Engineer: Which surface does this antibody Fv cover on its target, a nonstructural protein from Microviridae? Here are the sequences, numbered sequentially along each chain.

Target: MIYNFYSVRDQLVGFMTPVLEVNDSVAVRNFTHAVKNKDSLMYSHSKYYDLYRIGVFDSDTGKIDSVLPDLICSGSSVLIDKE

Starting design: VH: QVQLVQSGAEVKKPGSSVKVSCKASGGNVNSFAFSWVRQAPGQGLEWMGWIDLKSGKTNYAQKFQGRVIITADESSNTAYMELNSLKSEDTAVYYCAKTPFILLDDDKLLPDHNFVIWGQGTMVTVSS VL: DIVLTQTPLSLPVSLGDQASISCRSSQSLLDSNGNTNLHWYLQKPGQSPKLLIYKVSSRNSGVPDRFSGSGSGTDFTLKISRVEAEDLGVYFCSQSLQNYPPTFGAGTKLELK

Analyst: It covers a helix beginning near the target's Asp24, strands bearing Tyr52 and Leu71, and the stretch from Ser76 to Leu79. All structures and binding outcomes here are computed, not measured.

Engineer: What does the first round's substitution, light-chain N60F, do?

Analyst: Predicted affinity is essentially unchanged, so Asn stays. In CDR-L2, a hydrogen bond to the target's Tyr52 gives way to packing against it, apparently an even trade.

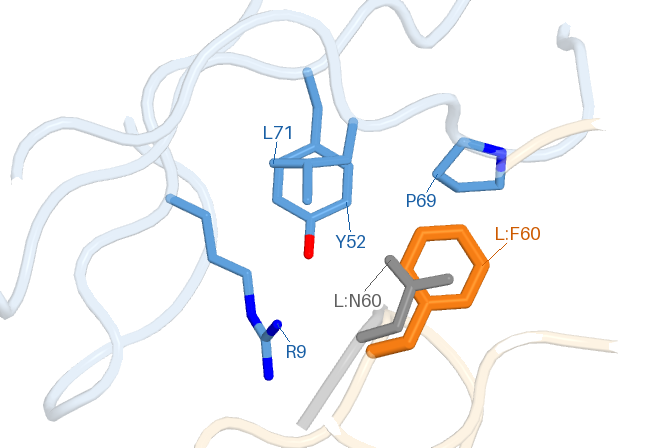
Light-chain N60F near target Tyr52, with the old side chain gray, the new one orange and target residues blue. Only one of the repeated predictions is pictured each time, with dashes for its possible hydrogen bonds; the text follows the consensus of the predictions, so the two can differ.

Engineer: And light-chain N33Y?

Analyst: The modelled interface improves, making this the running best. The CDR-L1 residue gives up a hydrogen bond to the target's Ser76 backbone but still packs against Leu79. Heavy-chain Ile102 and Leu103 gain contacts with that leucine, which may explain the benefit.

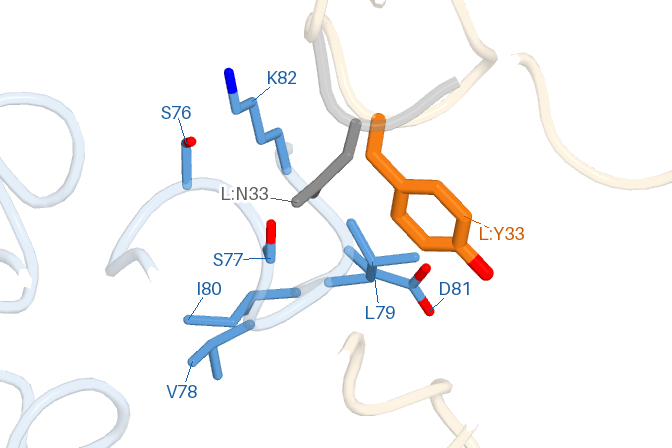
Light-chain N33Y near target Ser76 and Leu79.

Engineer: What about heavy-chain F101D/I102R with light-chain R59D?

Analyst: Predicted affinity decreases sharply, and all three are dropped. No reliable pose emerges. In CDR-H3, Phe101 lay against the target's Val28 and Ile72, and Ile102 against Leu79; in CDR-L2, Arg59's backbone bonded to the target's Arg9. Charges probably suit those greasy contacts poorly, but no substitution can be blamed individually.

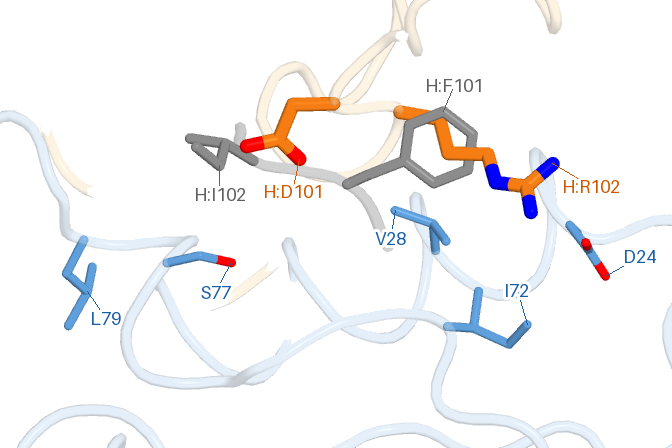
Heavy-chain F101D/I102R near target Val28, Ile72 and Leu79.

Engineer: How does light-chain Y54Q fare?

Analyst: The modelled interaction gets much weaker, with no dependable placement, so Tyr remains. This framework tyrosine hydrogen-bonds to the target's Asp50 and rests against Leu71. Glutamine presumably cannot replace both ring and hydroxyl.

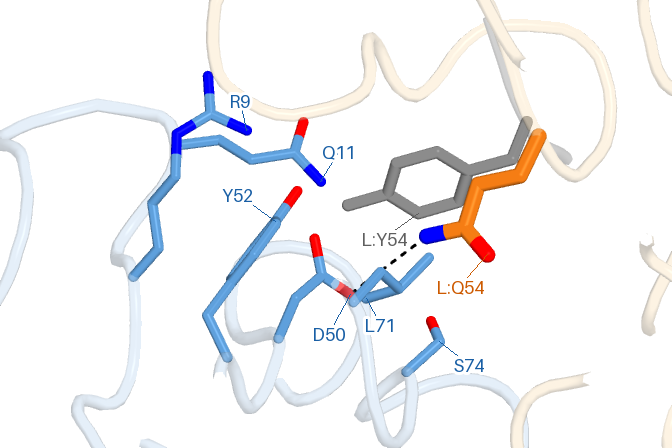
Light-chain Y54Q near target Asp50 and Leu71.

Engineer: And light-chain N35Q?

Analyst: It is predicted to bind more weakly and is set aside. The CDR-L1 side chain still touches the target's Ser76 but loses the hydrogen bond to its backbone. An extra methylene likely misplaces the amide.

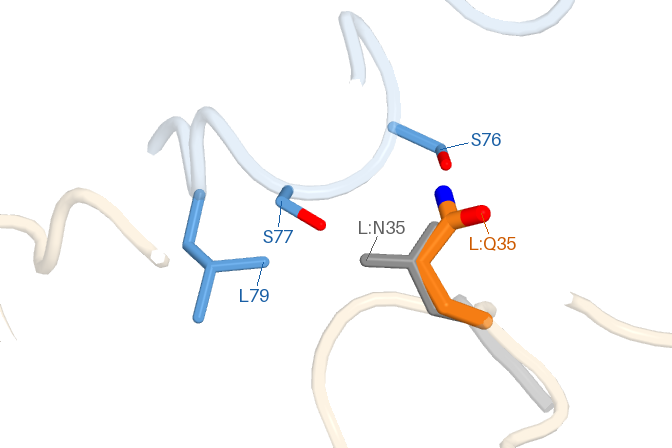
Light-chain N35Q near target Ser76.

Engineer: What comes of heavy-chain S31D/L109F/N114I?

Analyst: Predicted affinity increases, and all three join the running best. In CDR-H1, Asp31 keeps serine's hydrogen bond to the target's Ser25 and adds bonds to the Asp24 and Ser25 backbone, despite Asp24's like charge. In CDR-H3, Phe109 extends leucine's packing on target Val28 to Ser25, while position 114 still only grazes target Leu71. Heavy-chain Leu103 trades contacts around target Leu79 for Arg29, and heavy-chain Asp105 gains a salt bridge to target Lys36. The credit cannot be apportioned.

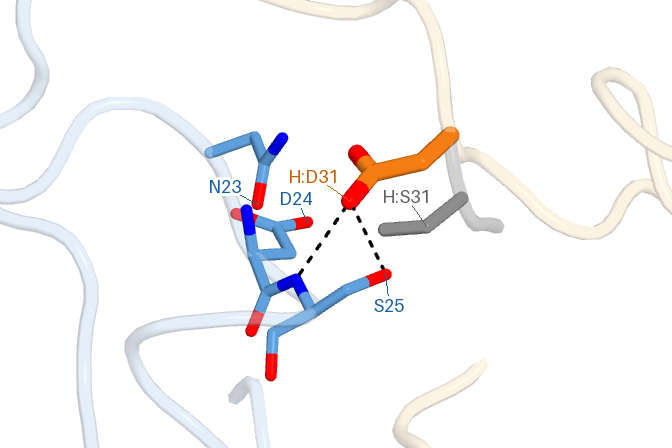
Heavy-chain S31D near target Asn23, Asp24 and Ser25.

Engineer: Next, heavy-chain G27R?

Analyst: The modelled interface holds steady, and Gly stays. Where this CDR-H1 glycine hardly touched, arginine meets the target's Val56 and forms a salt bridge with Asp65. Packing lost by heavy-chain Ile102 and Ile117 may offset that.

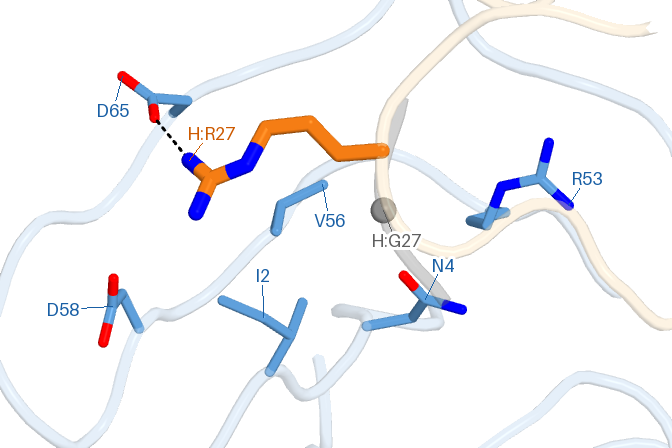
Heavy-chain G27R near target Val56 and Asp65.

Engineer: Heavy-chain L104N?

Analyst: Predicted affinity scarcely moves, so Leu is retained. Both side chains merely brush the target's Leu79, suggesting this CDR-H3 position contributes little.

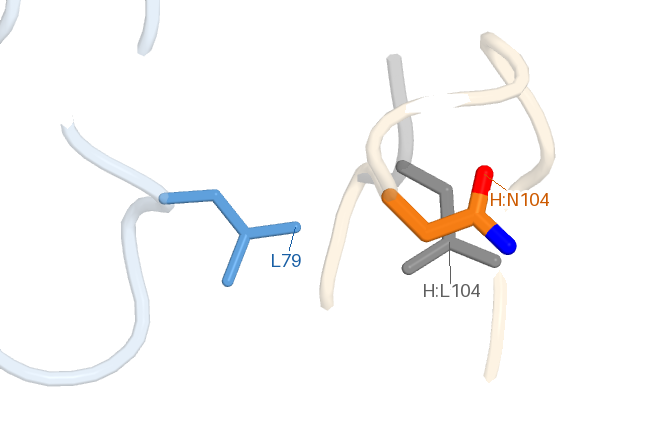
Heavy-chain L104N near target Leu79.

Engineer: What happens with heavy-chain D31N?

Analyst: It is predicted to bind about as tightly, and Asp stays. Asparagine keeps only the hydrogen bond to the target's Ser25, shedding both the backbone bonds and the like-charge pairing with Asp24. Those effects may cancel; the negative charge seems dispensable.

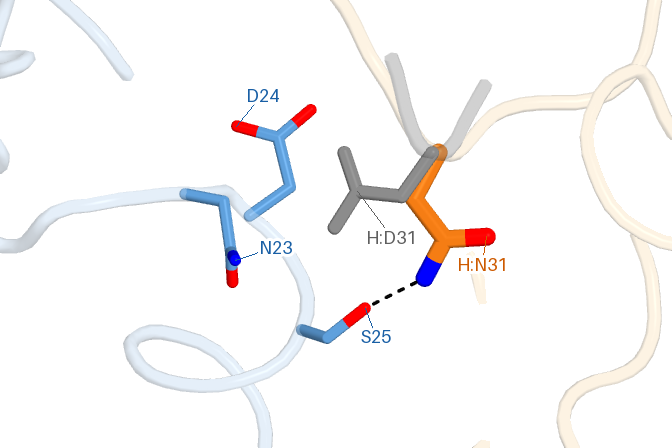
Heavy-chain D31N near target Asp24 and Ser25.

Engineer: And heavy-chain D112F?

Analyst: The modelled interface deteriorates badly, leaving the running best in place. The CDR-H3 aspartate hydrogen-bonds to the target's Ser77, which a bulky, nonpolar ring cannot do. That explanation is an inference, since the variant has no trustworthy pose.

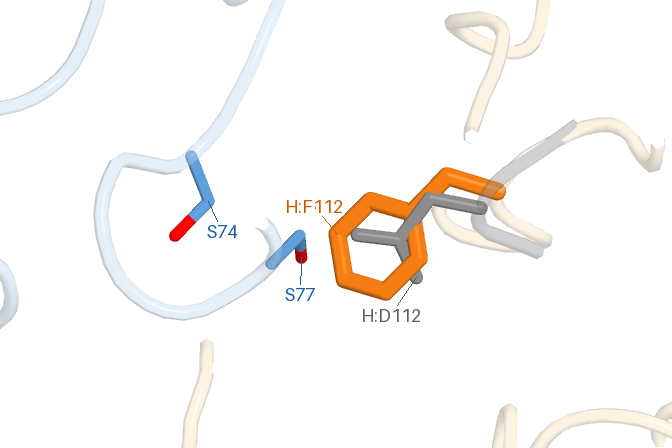
Heavy-chain D112F laid onto the earlier design's pose, near target Ser74 and Ser77.

Engineer: How about light-chain K55M?

Analyst: Predicted affinity decreases steeply, so Lys is kept. This CDR-L2 lysine also hydrogen-bonds to the target's Ser77. Methionine has similar length but no amino group, and no convincing pose results. That serine seems to need polar partners.

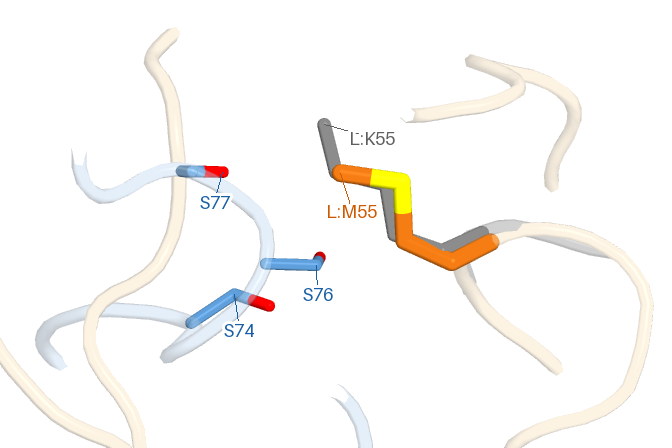
Light-chain K55M laid onto the earlier design's pose, near target Ser76 and Ser77.

Engineer: What does heavy-chain N28L do?

Analyst: The modelled interaction stays level, and Asn remains. The CDR-H1 residue loses hydrogen bonds to the target's Asn4 and Val22, and leucine only skims Arg53. Those bonds apparently add little overall.

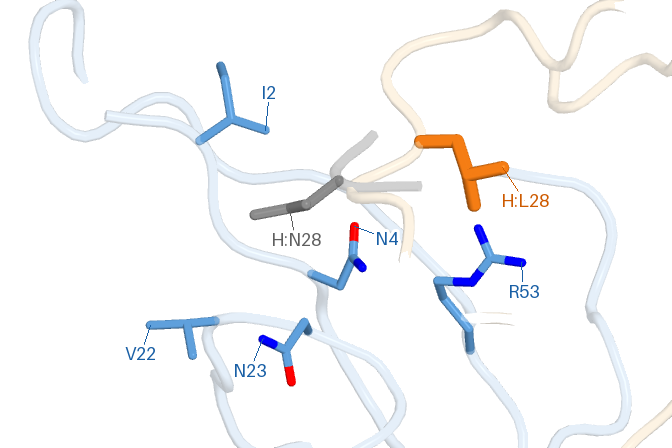
Heavy-chain N28L near target Asn4, Val22 and Arg53.

Engineer: And heavy-chain F101M?

Analyst: This is predicted to bind more tightly and becomes the running best. Like phenylalanine, methionine packs against the target's Asp24 and Val28 and keeps the backbone hydrogen bond with Ile72. The contacts don't explain the gain, though a flexible hydrophobic chain might fit more comfortably.

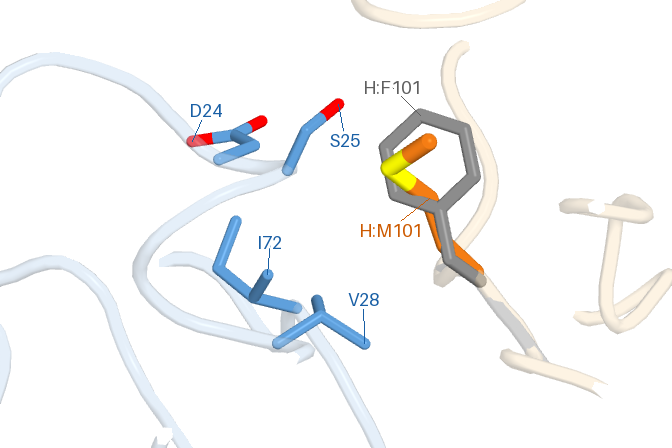
Heavy-chain F101M near target Asp24, Val28 and Ile72.

Engineer: What about heavy-chain G27Q?

Analyst: Predicted affinity is much the same, so Gly stays. Glutamine reaches the target's Val56, as arginine did, and again the added contact brings no evident benefit.

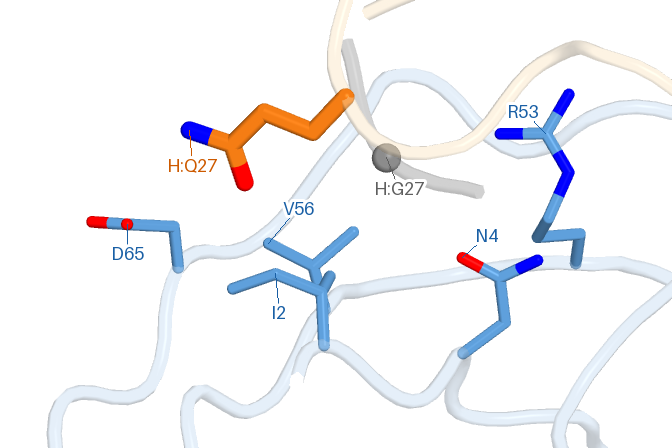
Heavy-chain G27Q near target Val56.

Engineer: Heavy-chain N30G?

Analyst: The modelled interface neither improves nor deteriorates, and Asn is retained. Its faint CDR-H1 contact with the target's Asn23 disappears, as do bonds from heavy-chain Asp31 and Lys98 to target Asp24. None appears essential.

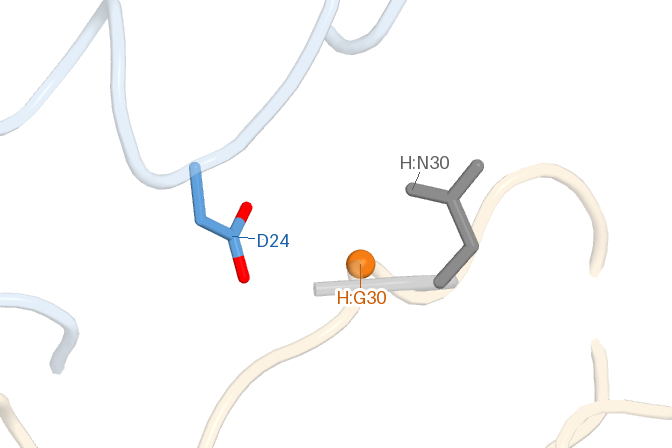
Heavy-chain N30G near target Asp24, with the old binder laid onto the new pose.

Engineer: How does light-chain Y33F turn out?

Analyst: The modelled interaction gets far weaker, so Tyr stays. Phenylalanine still lies against the target's Leu79, though heavy-chain Met101 loses its packing with target Val28. The missing hydroxyl seems important, yet it had no identified hydrogen-bond partner, so the contacts leave the size of the drop unexplained.

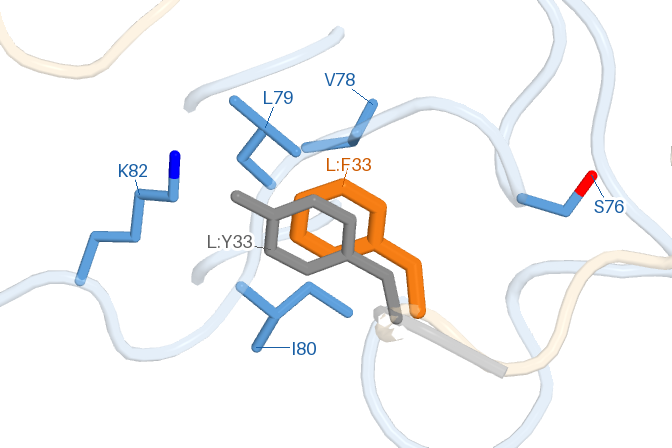
Light-chain Y33F near target Leu79.

Engineer: And heavy-chain V116T?

Analyst: Predicted affinity increases, and the substitution is carried forward. In CDR-H3, valine packed against the target's Asp70 and Leu71. Similarly shaped threonine keeps the Leu71 contact and hydrogen-bonds to Asp70, plausibly a better match for a carboxylate. Heavy-chain Gln1 also bonds to the target's Leu68 backbone, while heavy-chain Lys98 loses its salt bridge to target Asp24.

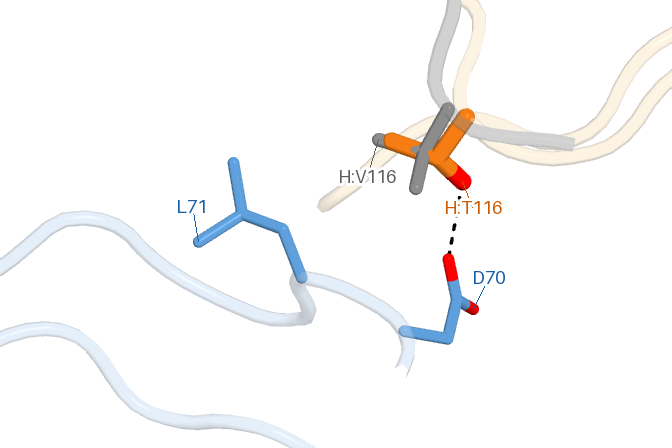
Heavy-chain V116T near target Asp70 and Leu71.

Engineer: Which design is best overall?

Analyst: The one combining light-chain N33Y with heavy-chain S31D/F101M/L109F/N114I/V116T. It is predicted to bind far more tightly than the start, with moderate confidence in the modelled interface.

Final design: VH: QVQLVQSGAEVKKPGSSVKVSCKASGGNVNDFAFSWVRQAPGQGLEWMGWIDLKSGKTNYAQKFQGRVIITADESSNTAYMELNSLKSEDTAVYYCAKTPMILLDDDKFLPDHIFTIWGQGTMVTVSS VL: DIVLTQTPLSLPVSLGDQASISCRSSQSLLDSYGNTNLHWYLQKPGQSPKLLIYKVSSRNSGVPDRFSGSGSGTDFTLKISRVEAEDLGVYFCSQSLQNYPPTFGAGTKLELK

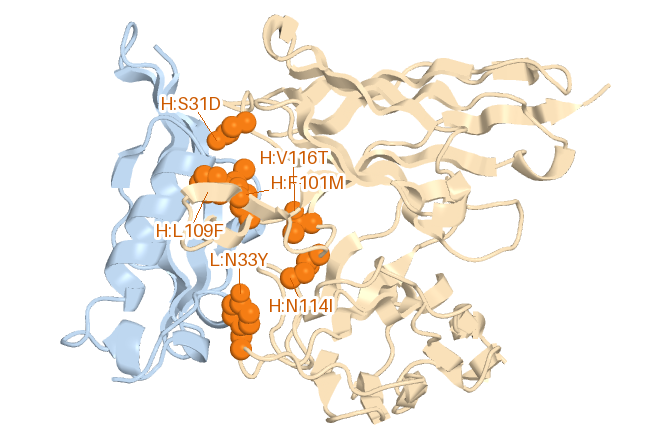
The whole final complex, with the target pale blue, the binder pale orange and side chains that differ from the start as orange spheres.

Engineer: So what does this target want from a binder?

Analyst: The predictions favor polar partners for the target's Ser76 and Ser77: light-chain Asn35 and Lys55, and heavy-chain Asp112. They favor tyrosine at light-chain 54, against target Asp50 and Leu71, and at light-chain 33, against target Leu79. Heavy-chain 101 suits a flexible hydrophobe beside target Val28, and heavy-chain 116 a small hydroxyl-bearing residue beside target Asp70. Heavy-chain 27, 28, 30 and 104 and light-chain 60 tolerate the changes tried without predicted gain.

The predictions argue against nonpolar replacements around the target's Ser77, lengthening light-chain Asn35, or replacing light-chain Tyr54 with glutamine or Tyr33 with phenylalanine. Charges at heavy-chain 101 and 102 also look risky, though they appear only within one combined change.